The target was a bacterial protein containing a dienelactone hydrolase domain, and the binder was a 119-residue nanobody.

Target sequence: MKRPLYFIGLMFVVAAAHAEVQGKEVSYEADGTRLKGYVAYDDAVQGKRPGVLVVHEWWGLNDYARKRARMLAQQGYTALALDMYGNGKMAHHPDDAQKFSSEVSQNEALAKARFEAALALLKQQKTVDADNIGAIGYCFGGSVVLNMARLGEPLKVVESFHGGLKTSHPAEPGVVKARLASFTGEADPFIPAEQVAAFRQEMEKAGVTPLVVTYPGAMHSFTSPDADKLGKEFKLPMAYDAAADKDSWSKGMALMSEAFKAK

Starting nanobody: QWQLVESGGGLVQAGGSLRLSCTASGFGSRPDLMGWYRQTAGNEREWVAFISRLGSTKYADSVKGRFTISRDNAKNTVYLQMNSLKPEDTAVYYCAAFDVGEYFRLAYWGQGTPVTVSS

Structure prediction before any mutation:
Amino acid sequence: MKRPLYFIGLMFVVAAAHAEVQGKEVSYEADGTRLKGYVAYDDAVQGKRPGVLVVHEWWGLNDYARKRARMLAQQGYTALALDMYGNGKMAHHPDDAQKFSSEVSQNEALAKARFEAALALLKQQKTVDADNIGAIGYCFGGSVVLNMARLGEPLKVVESFHGGLKTSHPAEPGVVKARLASFTGEADPFIPAEQVAAFRQEMEKAGVTPLVVTYPGAMHSFTSPDADKLGKEFKLPMAYDAAADKDSWSKGMALMSEAFKAK
Amino acid sequence: QWQLVESGGGLVQAGGSLRLSCTASGFGSRPDLMGWYRQTAGNEREWVAFISRLGSTKYADSVKGRFTISRDNAKNTVYLQMNSLKPEDTAVYYCAAFDVGEYFRLAYWGQGTPVTVSS
């Protein structure tokens, strides 16, 4: 008497099990401002796993940031793509991107509060080992995660992809807890070679040997497939570099794996 | 906050030269990166050249070999020497300054200086 139902059930279960990493829009708050994030994880992974924050480009929490969260989930992590702008706000033109990023960059306390709210939310995820947290960031988000590392946030690994490296508040010796990486395009006019050198020197003085990688010919936003289109549309010095994108991700994930296995 | 004042624009015949200047003033440290953008009617601004505090330069492909950016840090001034000008170089030229390194904080713009290259 069980001809048809178990075939349907088996087909559905098999299809669902092979379909995708789980992704979920989430809502949280910092200092009375609603923030809208995206959590990604692989529900086939058993037990608690490291958690990784993703900080978006100056465009805001868009599909690119969500894609990077899903890529981290494919590596076996739980990822949270966070909201630095508030209320899920996104920029579609450089003028708005400048406005929204300036609101954050002019207010370090705001940036810290929003990062820490996301950190707390990530630590509360049932899939996350709260003692094993990292962060990555792209463009604007690269600068954010490096500054959080400089503040001594409890992160095991922090990785910046085409993010600004300069700061007016250099890391103090012994304060940075994280392993660090920076990935920079050598053709990126926003991040000149002397800024990369200064970052390396700062971190060595602070007691951290960062992984510093540069890519000949790569411009700003070299990890973003849309950078060519946006660079042409808005006449910005941005371009996708597939080789640099793949290499930076490979090296970034190797360092991250190392950092989470330590101790 | 930075204030940027451009000068040196004007009308020139194709093949000619112009030298643009931009003086930055304001409180605090010197900008990390200064440069020039240009804008033609109906289009977005496009970058032309950048120069870092220490003199590292970048140029758009369309101007390489014809334009030279330079910087006088004592005067907080950048210059754009524009040689072998073409009608396609006709645009409003904007000076830009960037305080990069802490969250890509601010881009500052001058008022723009018009450049017309006649054929």

The site lay mostly on loops. Target P189, F190 and P192 formed a hydrophobic patch, with polar groups nearby at K166, T167, S168 and E194. The nanobody's CDR1 and CDR2 met this patch, CDR3 reached toward target C139, and the framework lay against target K235, L236 and P237. Numbering is sequential along each chain and follows no antibody scheme.

Every structure was computed, and every verdict on binding is a prediction from a modelled interface, not a measurement. Each mutant was made from the best nanobody so far, the incumbent.

## Mutant 1: E102L/Y103L/F104N

Predicted binding after E102L/Y103L/F104N was worse than that of the starting design, which remained the incumbent. In CDR3, E102 had hydrogen-bonded to target T167 and S168, Y103 had rested on target F140 and V144, and F104 had sat among target C139, F190 and H220. The mutant could not be placed reliably. Losing the glutamate or either ring could have been responsible.

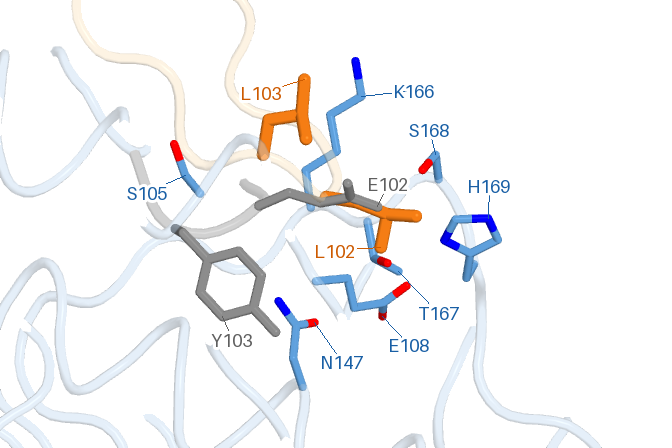
Y103L and E102L overlaid on the earlier pose near target S105, K166, T167 and S168, with old side chains gray, new ones orange and target residues blue. These views use one predicted model apiece and draw its polar contacts as dashes; the text goes by what most predictions agree on, which may be fewer bonds.

## Mutant 2: F104P

F104P was computed to be an affinity-neutral change and was not kept. Proline retained the contact with target C139 and met W58 and M238 in place of the phenyl ring's other partners. The nanobody also shifted, moving its L33 from target F190 to P189 and bringing its F98 against target P237. This rearrangement may have offset the loss of the aromatic ring.

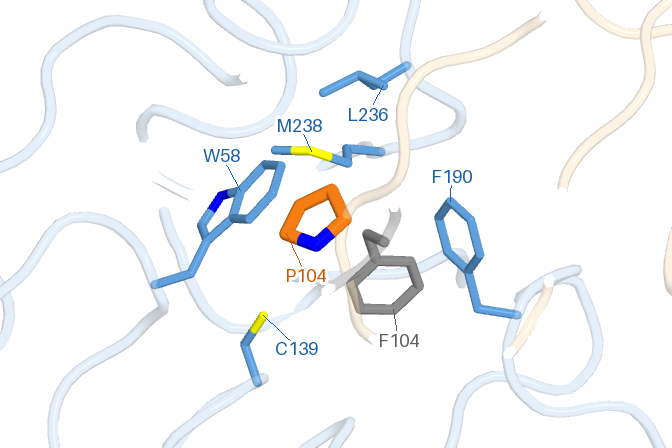
F104P among target W58, C139, F190 and M238, with the old binder overlaid on the new pose.

## Mutant 3: R53L/V100L

R53L/V100L gave a predicted gain in affinity and became the incumbent. In CDR3, V100 had only brushed the target, whereas L100 packed against target P192. CDR2 position 53 grazed target E194 with either side chain. Leucine's longer reach at 100 offered the simplest explanation, although neither mutation was tested alone. Elsewhere, binder R105 gained contact with target F190, and binder K58 lost a hydrogen bond to the backbone of target E186.

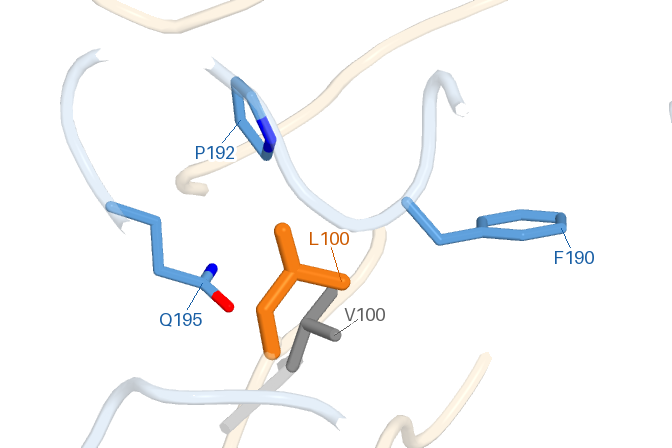
V100L beside target F190, P192 and Q195.

## Mutant 4: L33Y/L106R

Here L33Y/L106R sharply lowered predicted binding, and the pair was discarded. L33 in CDR1 had rested on target P189 and F190, and L106 in CDR3 on target S102. No dependable model of the complex emerged. Tyrosine may have crowded the hydrophobic patch, but the new charge at 106 could also have mattered.

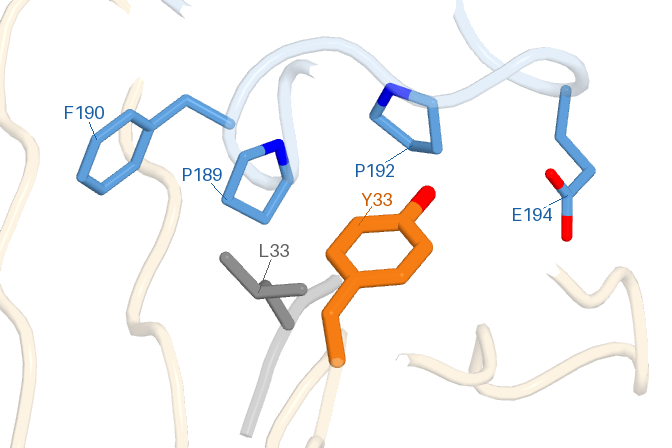
L33Y near target P189, F190, P192 and E194.

## Mutant 5: F98Y

Once F98Y was in the sequence, expected affinity was higher, and the mutation was carried forward. Both rings at this CDR3 position lay against target F190. The added hydroxyl showed no hydrogen bond to the target, so the contacts did not explain the gain.

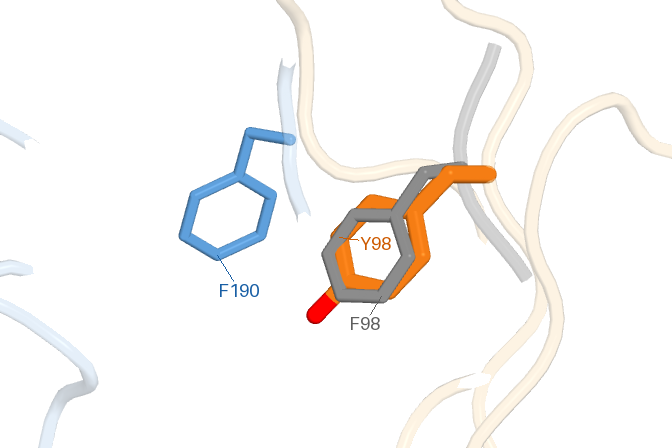
F98Y next to target F190.

## Mutant 6: S52H

Modelled binding after S52H was far worse than that of the incumbent, so serine stayed. S52 in CDR2 had touched target P192 while hydrogen-bonding to E194. Histidine kept the packing but lost the bond, and framework E44 and W47 lost their hydrogen bonds to target H93 and K235. A small hydroxyl apparently suited a space where an imidazole disturbed the wider fit.

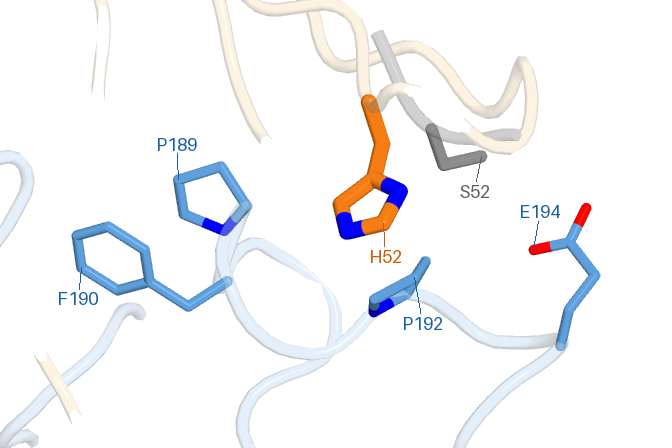
S52H with target P189, F190, P192 and E194.

## Mutant 7: K58H

K58H was predicted to enhance affinity and joined the incumbent. This CDR2 histidine preserved lysine's packing against target A187 and P189 and restored the hydrogen bond to the E186 backbone. The backbone of binder L53 also gained a bond to target E194. Adding polar contacts without sacrificing packing plausibly accounted for the improvement.

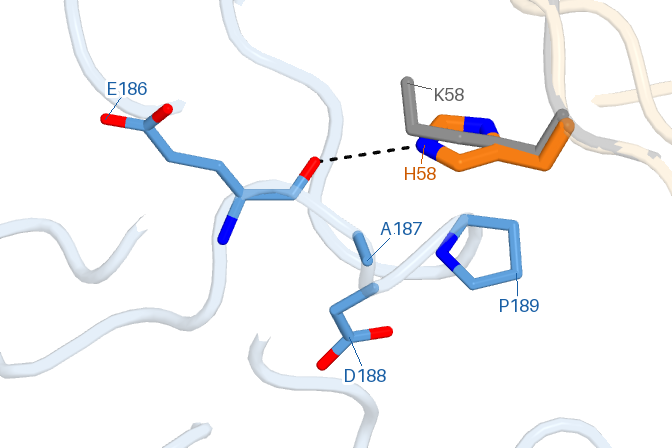
K58H along target E186, A187, D188 and P189.

## Mutant 8: L33Y/L54F/F104G

L33Y/L54F/F104G brought a large loss in computed affinity and was rejected. In the incumbent, L33 covered target P189 and F190, L54 lay against target E194, and F104 now contacted target W58, S101 and F140. The mutant's placement was uncertain. Tyrosine at 33 was again a suspect, but glycine at 104 also removed a side chain and may have loosened CDR3.

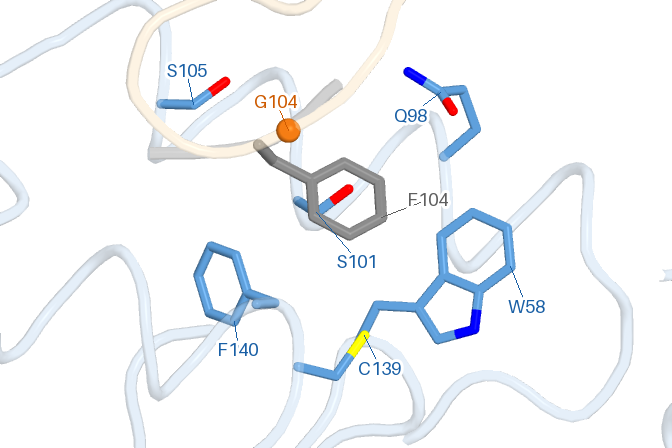
F104G near target W58, S101, C139 and F140.

## Mutant 9: L54R/L100F/L106N

Here L54R/L100F/L106N kept predicted binding steady, and the incumbent stood. R54 made the same backbone hydrogen bond and packing contact with target E194 as leucine had. F100 stayed on target F190 while exchanging P192 for K166, and binder position 106 remained peripheral. Each replacement seemed to do roughly the job of its predecessor, though opposing effects could have cancelled.

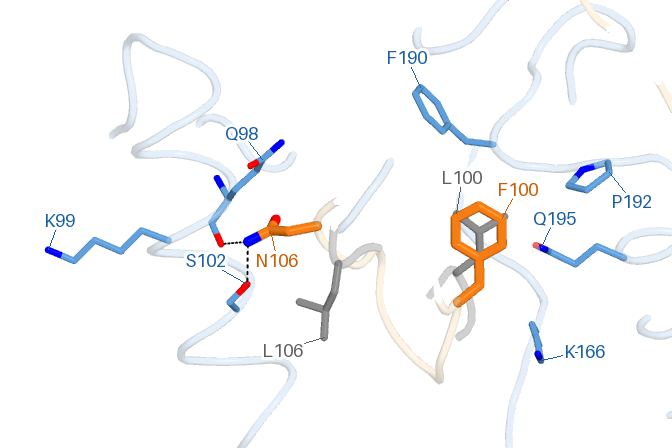
L100F and L106N with target Q98, S102, K166, F190 and P192.

## Mutant 10: G101E/Y103H/L106G

With G101E/Y103H/L106G in place, predicted affinity was higher, and all three CDR3 mutations were adopted. G101 had scarcely reached target K166, but E101 lay along target K166, T167 and S168 and hydrogen-bonded to both the side chain and backbone of S168. Position 103 moved from a surface including target S105 and V144 onto F190, while binder position 106 stayed marginal.

Binder D99 also gained a salt bridge to target K166, although H58 lost its bond to target E186. Better polar pairing with the lysine-bearing loop was a likely contributor, but no mutation could be credited separately.

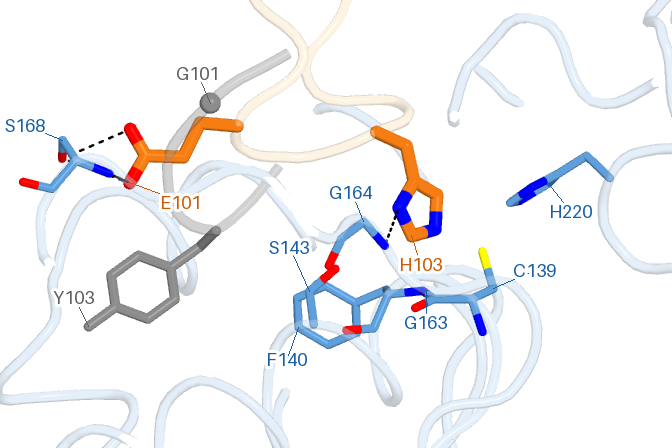
Y103H and G101E near target C139, F140, S168 and H220, with the old binder overlaid on the new pose.

## Mutant 11: L33Y/E102K

Binding after L33Y/E102K was predicted to be far worse than that of the incumbent, and neither mutation was retained. L33 had still been seated on target P189 and F190, whereas E102 by now only skimmed target S105. As with the earlier mutants containing L33Y, no convincing bound arrangement was found. The recurrence implicated tyrosine's bulk without excluding a cost from the charge reversal.

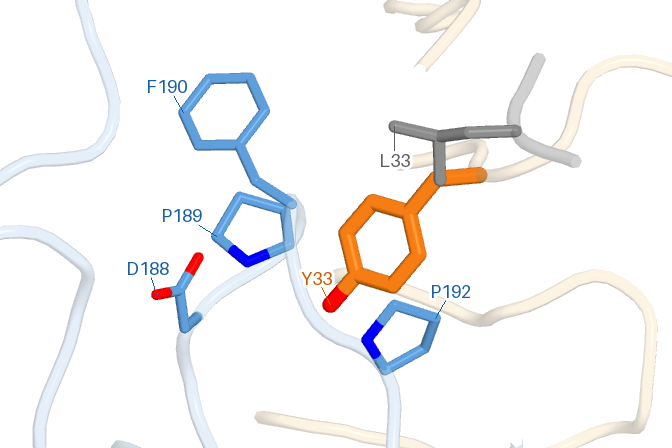
L33Y beside target D188, P189, F190 and P192.

## Mutant 12: H58F/F104P/G106V

H58F/F104P/G106V was affinity-neutral in the model and was set aside. F58 kept the contacts with target A187 and P189 and added D188. P104 held on to target W58 but lost C139. The backbone of V106 bonded to target Q98 as that of binder R105 let go. These exchanges appeared to balance.

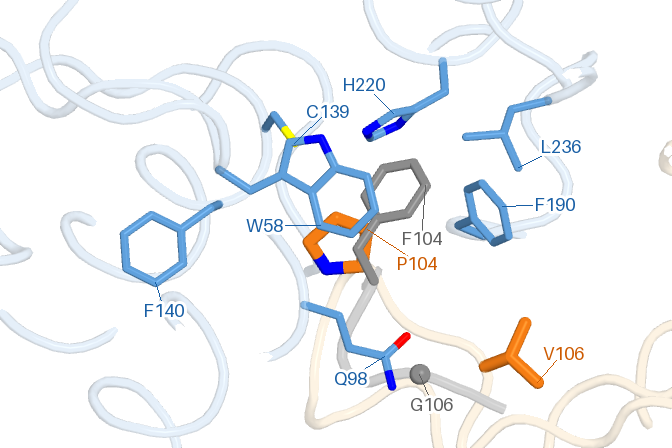
F104P and G106V with target W58, Q98, C139 and F190.

## Mutant 13: L54G

L54G produced no appreciable change in predicted affinity, and leucine was retained. Glycine gave up the packing against target E194 but preserved the backbone hydrogen bond to it, suggesting that this CDR2 side chain contributed little.

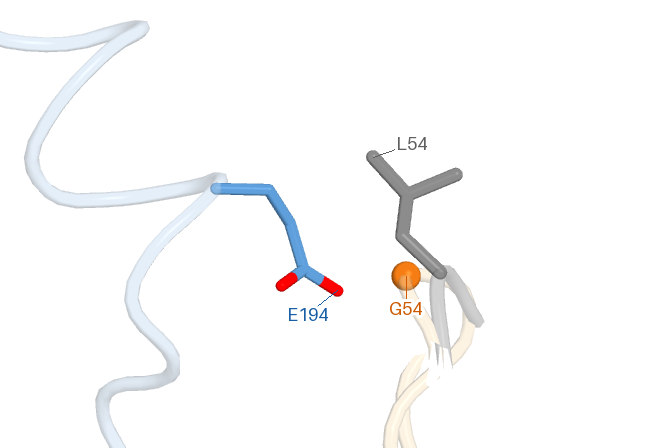
L54G next to target E194.

## Mutant 14: F50N

Here F50N greatly lowered modelled binding and was dropped. The CDR2 phenylalanine had lain against target P189, and without it the nanobody had no well-defined position on the target. Aromatic rings pack favorably against proline, and the smaller, polar asparagine probably could not replace that surface.

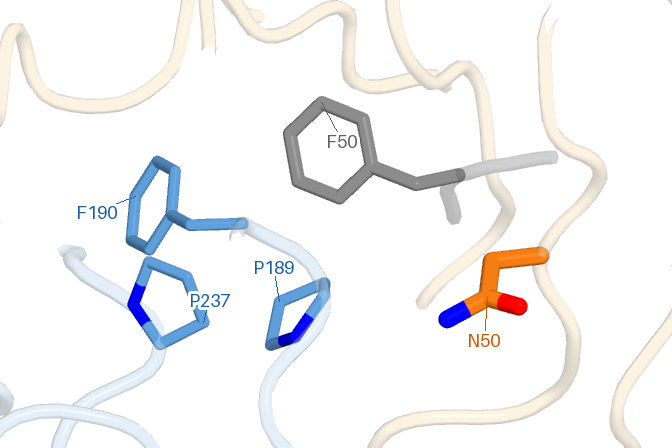
F50N near target P189, F190 and P237.

## Mutant 15: D32E/S56I

Once D32E/S56I was introduced, expected affinity was lower, so the incumbent was unchanged. E32 in CDR1 preserved the salt bridge to target K166, and position 56 in CDR2 made only glancing contact before and after. Binder F50 gained contact with target F190, while binder L100 lost contact with target Q195. These small differences did not clearly explain the loss.

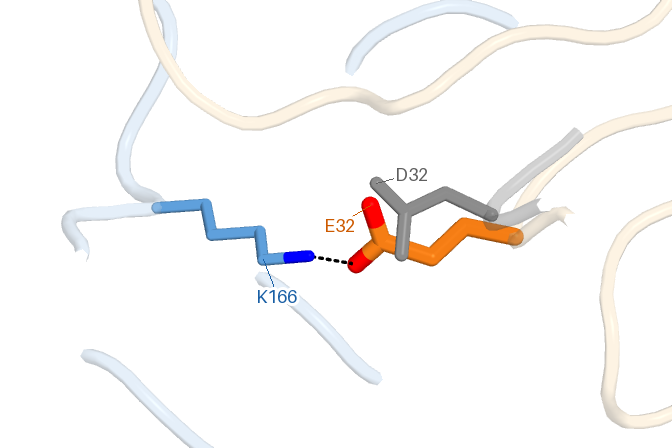
D32E beside target K166.

## What the predictions favored

The best design was mutant 10, which carried R53L/K58H/F98Y/V100L/G101E/Y103H/L106G. It had a confidently modelled interface and was predicted to bind far better than the starting nanobody.

Final nanobody: QWQLVESGGGLVQAGGSLRLSCTASGFGSRPDLMGWYRQTAGNEREWVAFISLLGSTHYADSVKGRFTISRDNAKNTVYLQMNSLKPEDTAVYYCAAYDLEEHFRGAYWGQGTPVTVSS

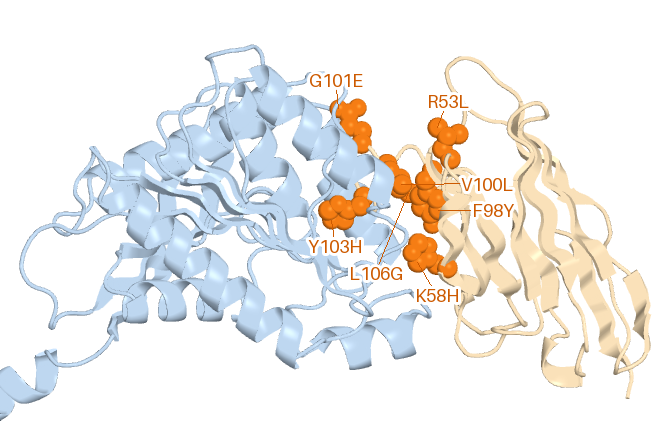
The final complex, with the target pale blue, the binder pale orange and side chains that differ from the start as orange spheres.

The predictions favored close packing around target P189, F190 and P192. The binder supplied it with leucine at 33, aromatic rings at 50 and 98 (tyrosine was preferred at 98), a sizeable hydrophobic residue at 100, and histidines at 58 and 103.

Around that patch, they favored matched polar groups: a small serine at 52 for target E194, and acidic residues at 32, 99 and 101 for the target loop from K166 to S168. Framework E44, E46 and W47 also made contact but were never varied. Binder positions 54 and 106 accepted varied side chains, and 104 tolerated proline.

The clearest changes to avoid were a bulky histidine at 52 and a small polar replacement for F50. Tyrosine at 33 accompanied a large predicted loss whenever it appeared, although it was never tested alone.